# A minibinder on the surface of an Ecp2 domain

The binder covered a patch of β-strands and adjoining loops on the Ecp2 effector protein domain-containing protein of Puccinia graminis f. sp. tritici. The strands presented valine, methionine and leucine among polar and charged neighbours, while the loops added aromatic rings, a proline and further charges.

The target sequence, possibly a single domain of the protein, was: MSVYKFLMISVGLLSYSPLSAAKSCYHALVDVNQCTDAASKIPYSGDDKSMMFTSDKPENVQSGRCSVTVVRETLTDTSAVAPKADIDAAIQTILGCAQHSGMTEVSTKGSSILVTIHAA

The starting design, a 90-residue minibinder, was: MAKFIKLLEKLGLEVEINDIWYMYKDGDEARVFELDVRLKDSDRKIELYYIQRKNKKTSVIELKFEDGSEKRFESKEDAADYLKELLENQ

Co-folded model of the target and the binder:
């Protein structure tokens, strides 16, 4: 009895490890260095220690053949803002796809922010 | 919209966000997501326009097929049902 309990707990802990929930991976190959450079161009508001993504329009930034888009999922929800760290984490999640391109969402107090990496 | 994309992926479709722009649609300011939708195991490509009108609470879905024909749906659920039937009939 107790051996099966320990094994099930261990499997459950492994299930808690994935942070890639809700991502979609694309097939088009992009260069990680170009995508990292593109990400540095995303506009943020605030001072250096508390930068937030607050744009109410799609932000599309590009370096070489890598394009990164950050956009609120809903048109009119101004509470959909996120710290830069959360956008950076979403980008790292997508770069974990086999071709380094895809889409994921960032949770906010409002609706989600969508982050995509795609071939330009 | 992310939930709609996940629904289509669960049906076996491949979906990529291709472009985002603004236009007037049905007399209203609107934002459009262009999605490239591919049927799995097929070269067939469907352009899907997810249209968010500023003063409407529901999204419009328009499909454009390779033969130039178009279909309009006033709900995400109806569009998903149509795409499911296409997959079942291919």

All structures and effects on binding described here came from prediction, and none from experiment. A script chose the mutations, applying each set to the best design so far. Mutations always refer to binder residues.

## The binder's strands and first helix

F33N replaced a phenylalanine in the second strand that lay against target V71 and L114. Computed binding was far weaker, and the mutant could not be placed on the target with confidence. A small polar amide was probably a poor cover for two aliphatic side chains.

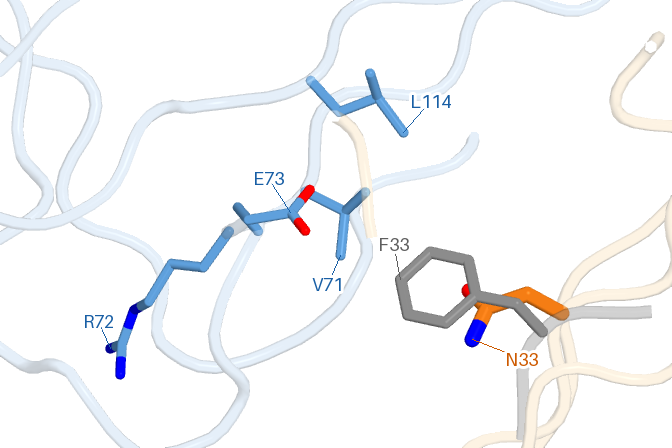
F33N beside target V71, R72, E73 and L114, with the old side chain in gray, the new one in orange and target residues in blue. Throughout, dashed lines are the polar contacts of just the one model drawn; the text counts only contacts that most of the models share.

A2R altered the start of the first helix, where the alanine's backbone hydrogen-bonded to target E73. Against the starting design, the computed outcome was strongly negative. No reliable complex emerged, so it could only be inferred that a long, positively charged side chain fitted this spot badly.

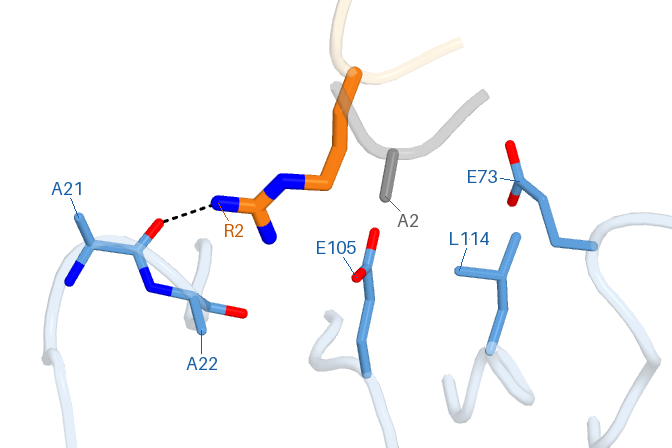
A2R beside target A22, E73, E105 and L114.

E16L changed a first-strand glutamate that rested on target Y26. On this prediction, it made binding much weaker, and the binder found no dependable position. Leucine can pack on an aromatic ring, which suggested that the glutamate supplied something beyond nonpolar contact.

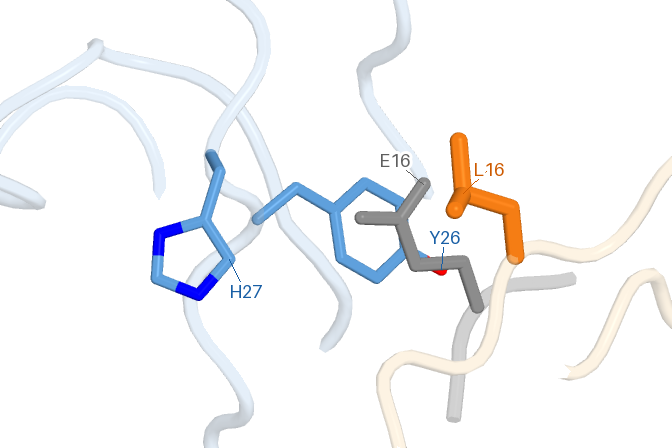
E16L beside target Y26 and H27.

E14D shortened a nearby glutamate that both touched and hydrogen-bonded to target H27. The change was predicted to be roughly neutral and was not kept. Aspartate gave up the packing but preserved the hydrogen bond, so the extra methylene apparently added little.

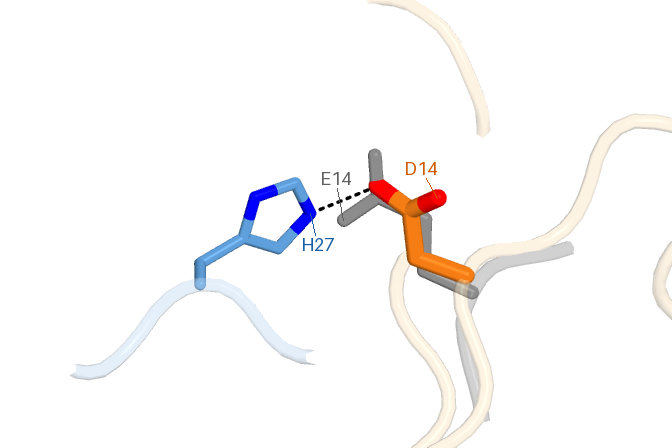
E14D beside target H27.

The next mutant combined I17S, R31H and F33H. Binder I17 had made a backbone hydrogen bond to target Y26 and touched T116. In the second strand, R31 had bonded to the backbone of target R72, E73 and T74 and leaned on L75, while F33 covered target V71 and L114. The predicted loss of affinity was large, with no trustworthy arrangement of the chains. Both packing and hydrogen bonding may have suffered, but no single mutation could be blamed.

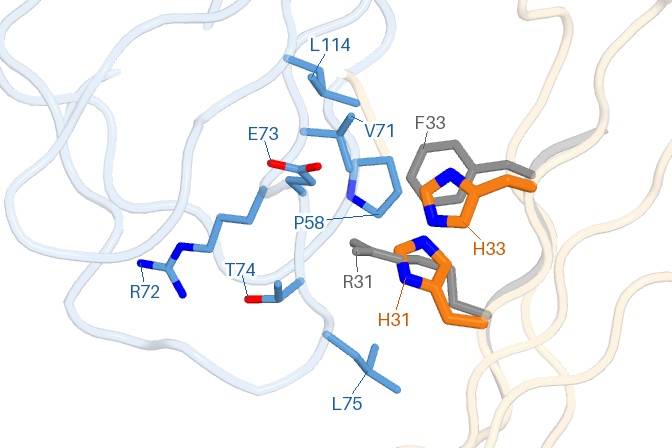
R31H and F33H, laid onto the earlier design's pose, with target P58, V71, R72, E73, T74, L75 and L114.

## The target's proline loop and the binder's amino terminus

Y22N removed a first-strand ring that sat against target P58. Computed binding was tighter, and this mutant became the best design so far. The asparagine only grazed target D56, K57, P58 and L75, but binder R31 exchanged its bonds to the backbone of target E73 and T74 for one to that of D56. Binder A2 and I17 gained contact with target E105 and M103, respectively, while binder E14 lost its bond to target H27. The smaller side chain may have let its neighbours settle more favorably.

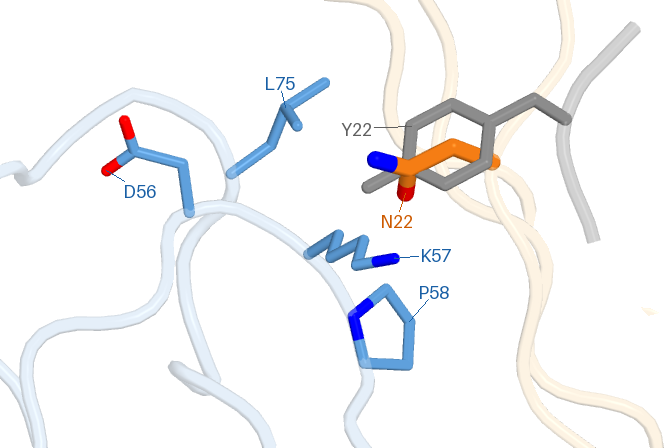
Y22N beside target D56, K57, P58 and L75.

A2L enlarged the helix alanine, which now touched target E105 as well as bonding to E73. Relative to the best design so far, the computed outcome was positive, and A2L was carried forward with Y22N. Leucine nestled against target A22, K23, M103 and E105, with its backbone bonded to E105. Binder M1 gained a backbone bond to target E105 and contact with L114, although binder E16 lost a bond to the target H27 backbone. Leucine probably filled space that alanine had left open, without arginine's charge.

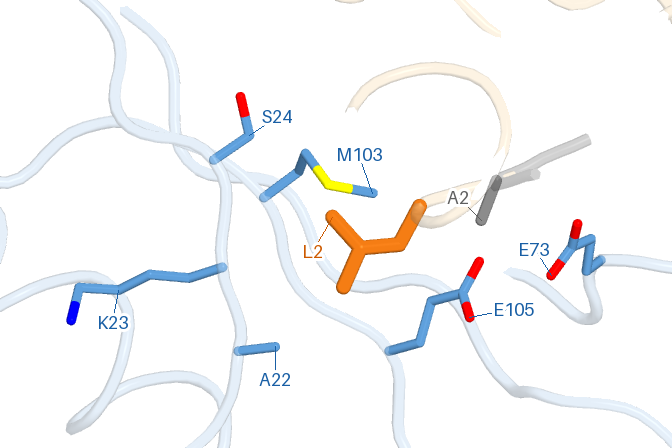
A2L among target A22, K23, E73, M103 and E105.

L2R, E14D and E16R together replaced that leucine, the glutamate now only brushing target H27, and the glutamate on target Y26. On this prediction, they made binding far weaker. Binder R2 still touched target A22 and M103, and the strand positions kept their contacts, but the backbone bonds from binder residues 1 and 2 to target E105 disappeared. Given the A2R result, arginine at position 2 was a plausible cause, though the charge reversal at position 16 could also have contributed.

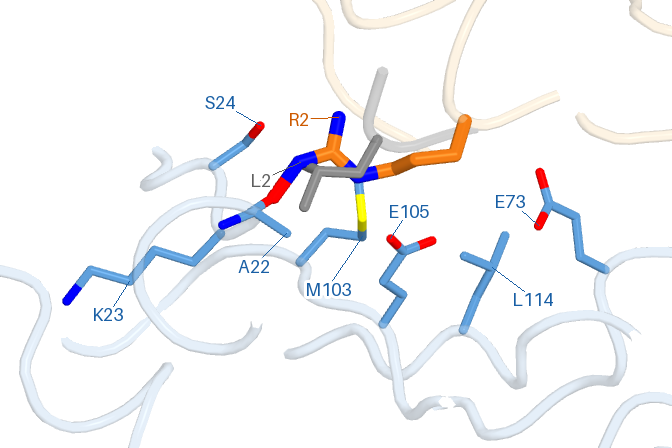
L2R among target A22, K23, E73, M103 and E105.

## Along the first strand and its neighbours

E14L put a nonpolar side chain in place of the glutamate that skimmed target H27. The change was predicted to be about neutral and was not retained. Leucine made equally little contact, while binder E29 came to rest on target L75. Together with E14D, this suggested a tolerant position at the rim.

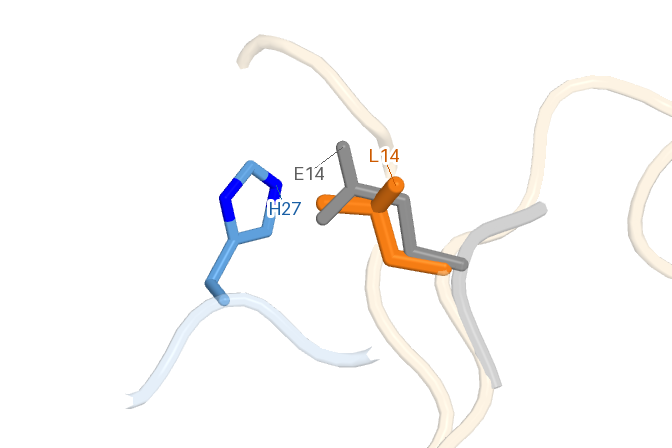
E14L beside target H27.

M1G, K6V and N22A came as a set. Binder M1 had bonded through its backbone to target E73 and E105 and lain against E73 and L114. Binder K6 had bonded to the target K23 backbone, and binder N22 by now rested on target P58. Predicted affinity fell sharply, leaving no well-defined complex. Losing the methionine's packing and the lysine's amine may have loosened the helix, but the mutations were not tested separately.

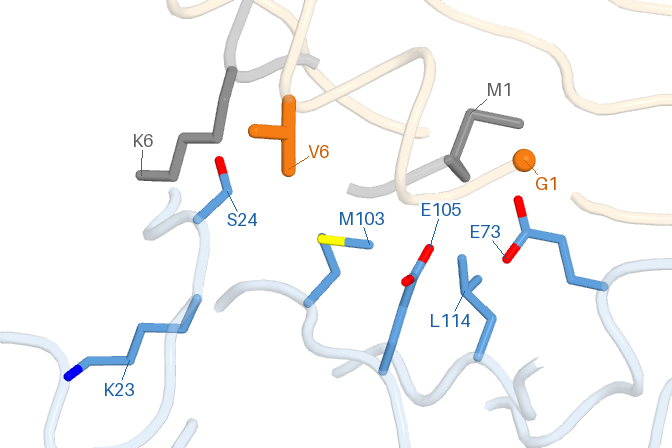
M1G and K6V, laid onto the earlier design's pose, with target K23, S24, E73, M103, E105 and L114.

I5V, E16D and N22I altered residues that touched target M103, Y26 and P58, respectively. Computed binding was much weaker. All those contacts survived, and binder I22 also reached target K57. However, binder I17 left target L114 and T116, and binder R31 lost its bond to target D56. The cost may have come from a shift across the interface, with each mutation's share unknown.

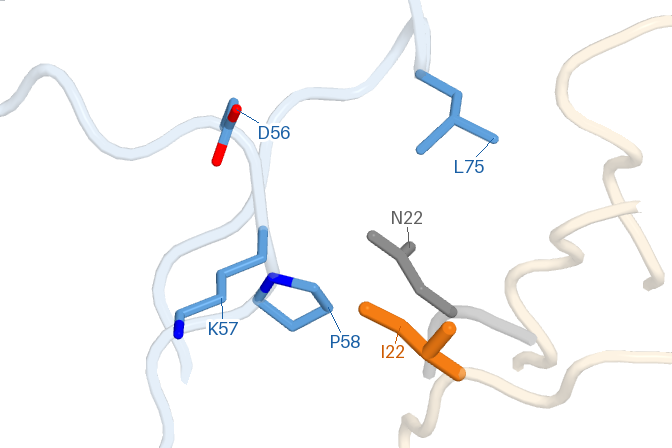
N22I beside target D56, K57, P58 and L75.

E16D alone shortened the glutamate lying on target Y26. Compared with the best design so far, the computed outcome was negative. Aspartate still met the ring, and binder M1 lost contact with target E73. These contacts explained little, but charge alone seemed insufficient at position 16.

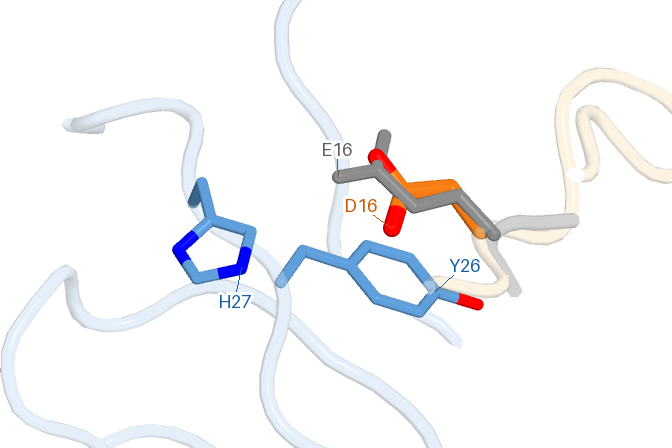
E16D beside target Y26 and H27.

N22F placed an aromatic ring where asparagine touched target P58. On this prediction, it made binding weaker. Phenylalanine reached both target P58 and L75, yet binder I17 again left target L114 and T116, and binder R31 lost target D56. That hydrogen bond was absent with tyrosine, isoleucine and phenylalanine at position 22, suggesting that bulky side chains there disturbed the seating of nearby residues.

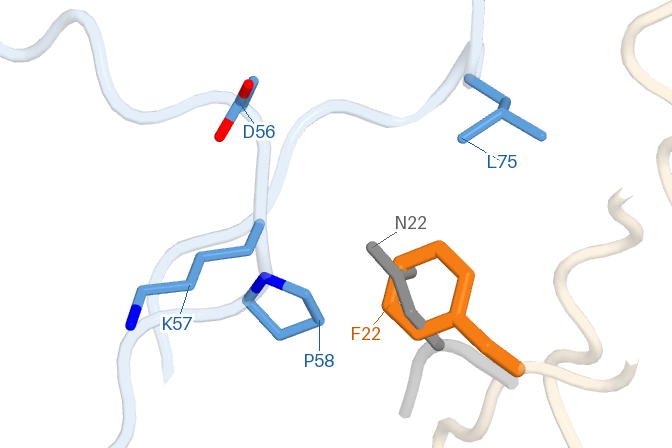
N22F beside target D56, K57, P58 and L75.

M1H, W21L and A30H changed the methionine at target E73, E105 and L114, along with strand residues that only grazed target P58 and L75, respectively. The combination was predicted to hurt binding severely, and no credible binding geometry resulted. M1 had the most contact to lose, which made its replacement a likely but unproven cause.

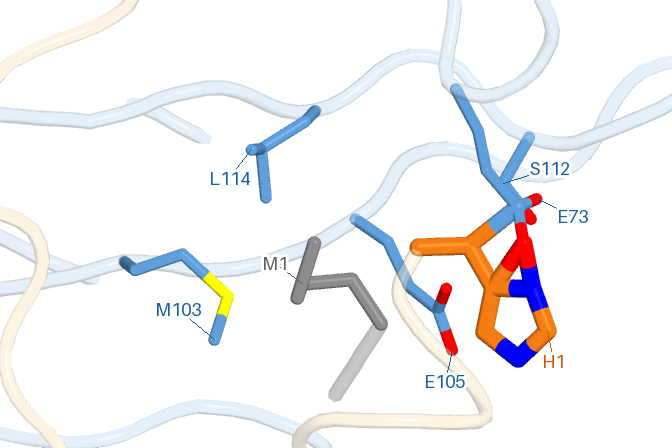
M1H among target E73, M103, E105, S112 and L114.

## The face of the binder's sheet

R31F replaced the arginine that bonded to the backbone of target D56 and R72 and lay on V71 and L75, close to the like charge of R72. The mutant showed a large loss of predicted affinity. Phenylalanine touched target P58 and L75, but its ring could not replace those hydrogen bonds, and binder I17 lost its backbone bond to target Y26. Arginine's polar contacts apparently outweighed any charge repulsion.

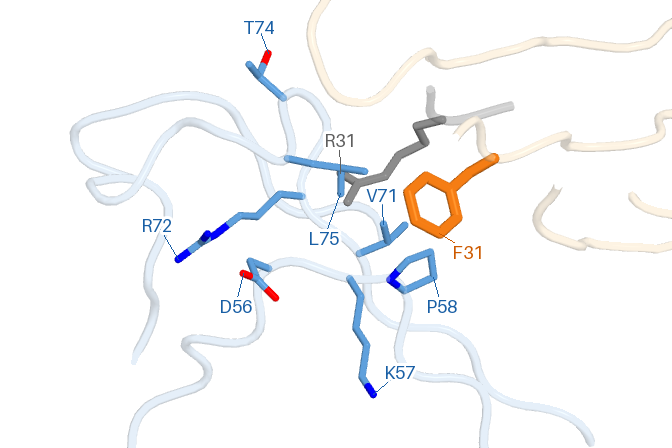
R31F among target D56, P58, V71, R72 and L75.

I17L, L39F and Q52M spanned three strands. Binder I17 had bonded to target Y26 and touched M103, L114 and T116, whereas binder L39 had no lasting target contact. Binder Q52 had bonded to the backbone of target E73 and L75 and rested on L75. Computed binding was tighter, and all three mutations entered the best design so far.

Binder L17 kept only the backbone bond, F39 still had no lasting contact, and M52 lay against target E73. Elsewhere, binder M1 reached target M103, binder R31 reached target P58, and binder E14 regained its bond to target H27, while some other packing was lost. A general resettling may have helped, but the contacts neither clearly explained the gain nor singled out a mutation.

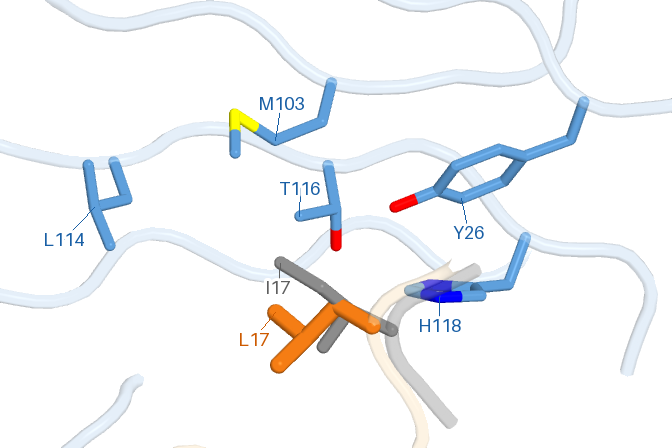
I17L among target Y26, M103, L114, T116 and H118.

## The target's S24 to A28 segment and the periphery

E9L replaced a helix glutamate that hydrogen-bonded to target S24. Against the best design so far, the computed outcome was strongly negative. Leucine touched the serine without bonding to it, and binder L2 and K6 lost their holds on target K23. The polar link probably helped to position the helix.

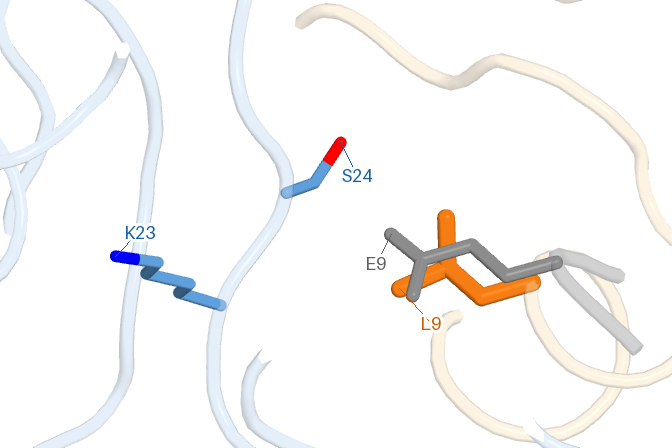
E9L beside target K23 and S24, with the old binder laid onto the new pose.

E16D was tried again in this newer background, where the glutamate still rested on target Y26. On this prediction, it made binding weaker. Aspartate kept that contact and added hydrogen bonds to target H27 and to the backbone of H27 and A28. Meanwhile, binder M1, E14 and L17 lost their bonds to target E105, H27 and Y26, respectively. The shorter side chain seemed to gain its new partners at the expense of the wider fit.

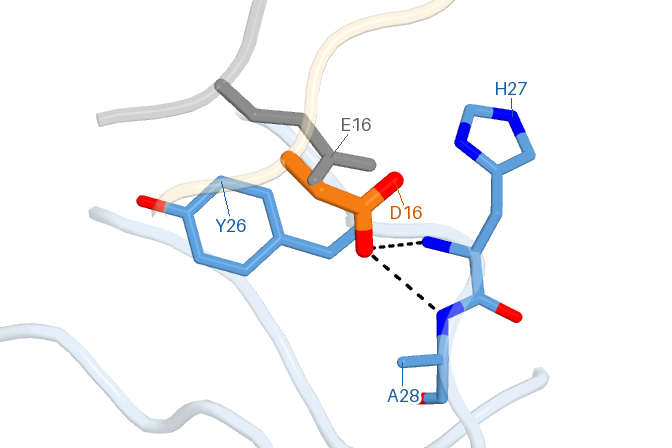
E16D beside target Y26, H27 and A28.

W21Y exchanged aromatic residues at a first-strand position with no persistent target contact. The change was predicted to be essentially neutral and was not adopted. Tyrosine made no persistent contact either, which probably accounted for the indifference.

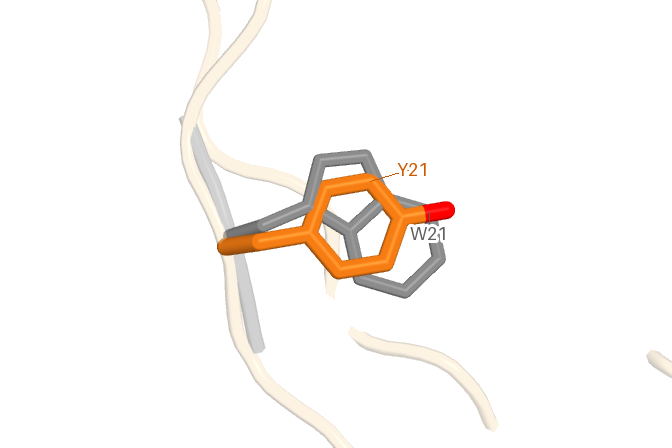
W21Y, with no target residue close enough to be drawn.

## The interface as a whole

The best design overall carried A2L, I17L, Y22N, L39F and Q52M. It was predicted to bind far better than the start, with a confidently modelled interface.

Its sequence was: MLKFIKLLEKLGLEVELNDIWNMYKDGDEARVFELDVRFKDSDRKIELYYIMRKNKKTSVIELKFEDGSEKRFESKEDAADYLKELLENQ

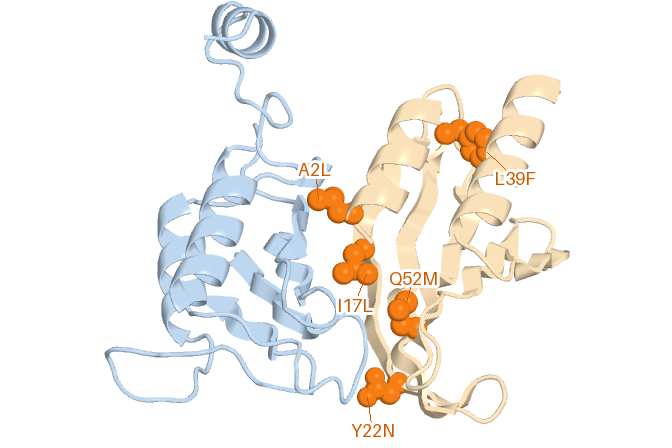
The whole final complex, with the target in pale blue, the binder in pale orange and side chains that differ from the start as orange spheres.

The predictions favored nonpolar cover for the target's strands: leucine at binder position 2 against target A22, K23 and E105, phenylalanine at 33 over target V71 and L114, and probably methionine at 1 beside target M103 and L114. They also favored particular polar residues, namely arginine at 31 to reach the target's backbone, glutamate at 9 for target S24, and the full length of glutamate at 16 along target Y26. Binder position 22 did best with a small, polar asparagine. Binder L17, F39 and M52 were supported only as a group, while position 14 tolerated aspartate or leucine and position 21 tolerated tyrosine.

The predictions disfavored arginine at binder position 2, aromatic rings at 22 or 31, a small polar residue at 33, leucine at 9 or 16, and aspartate at 16. Extra contacts at a mutated residue were not enough to raise predicted affinity, and were best judged alongside the hydrogen bonds and packing that changed elsewhere.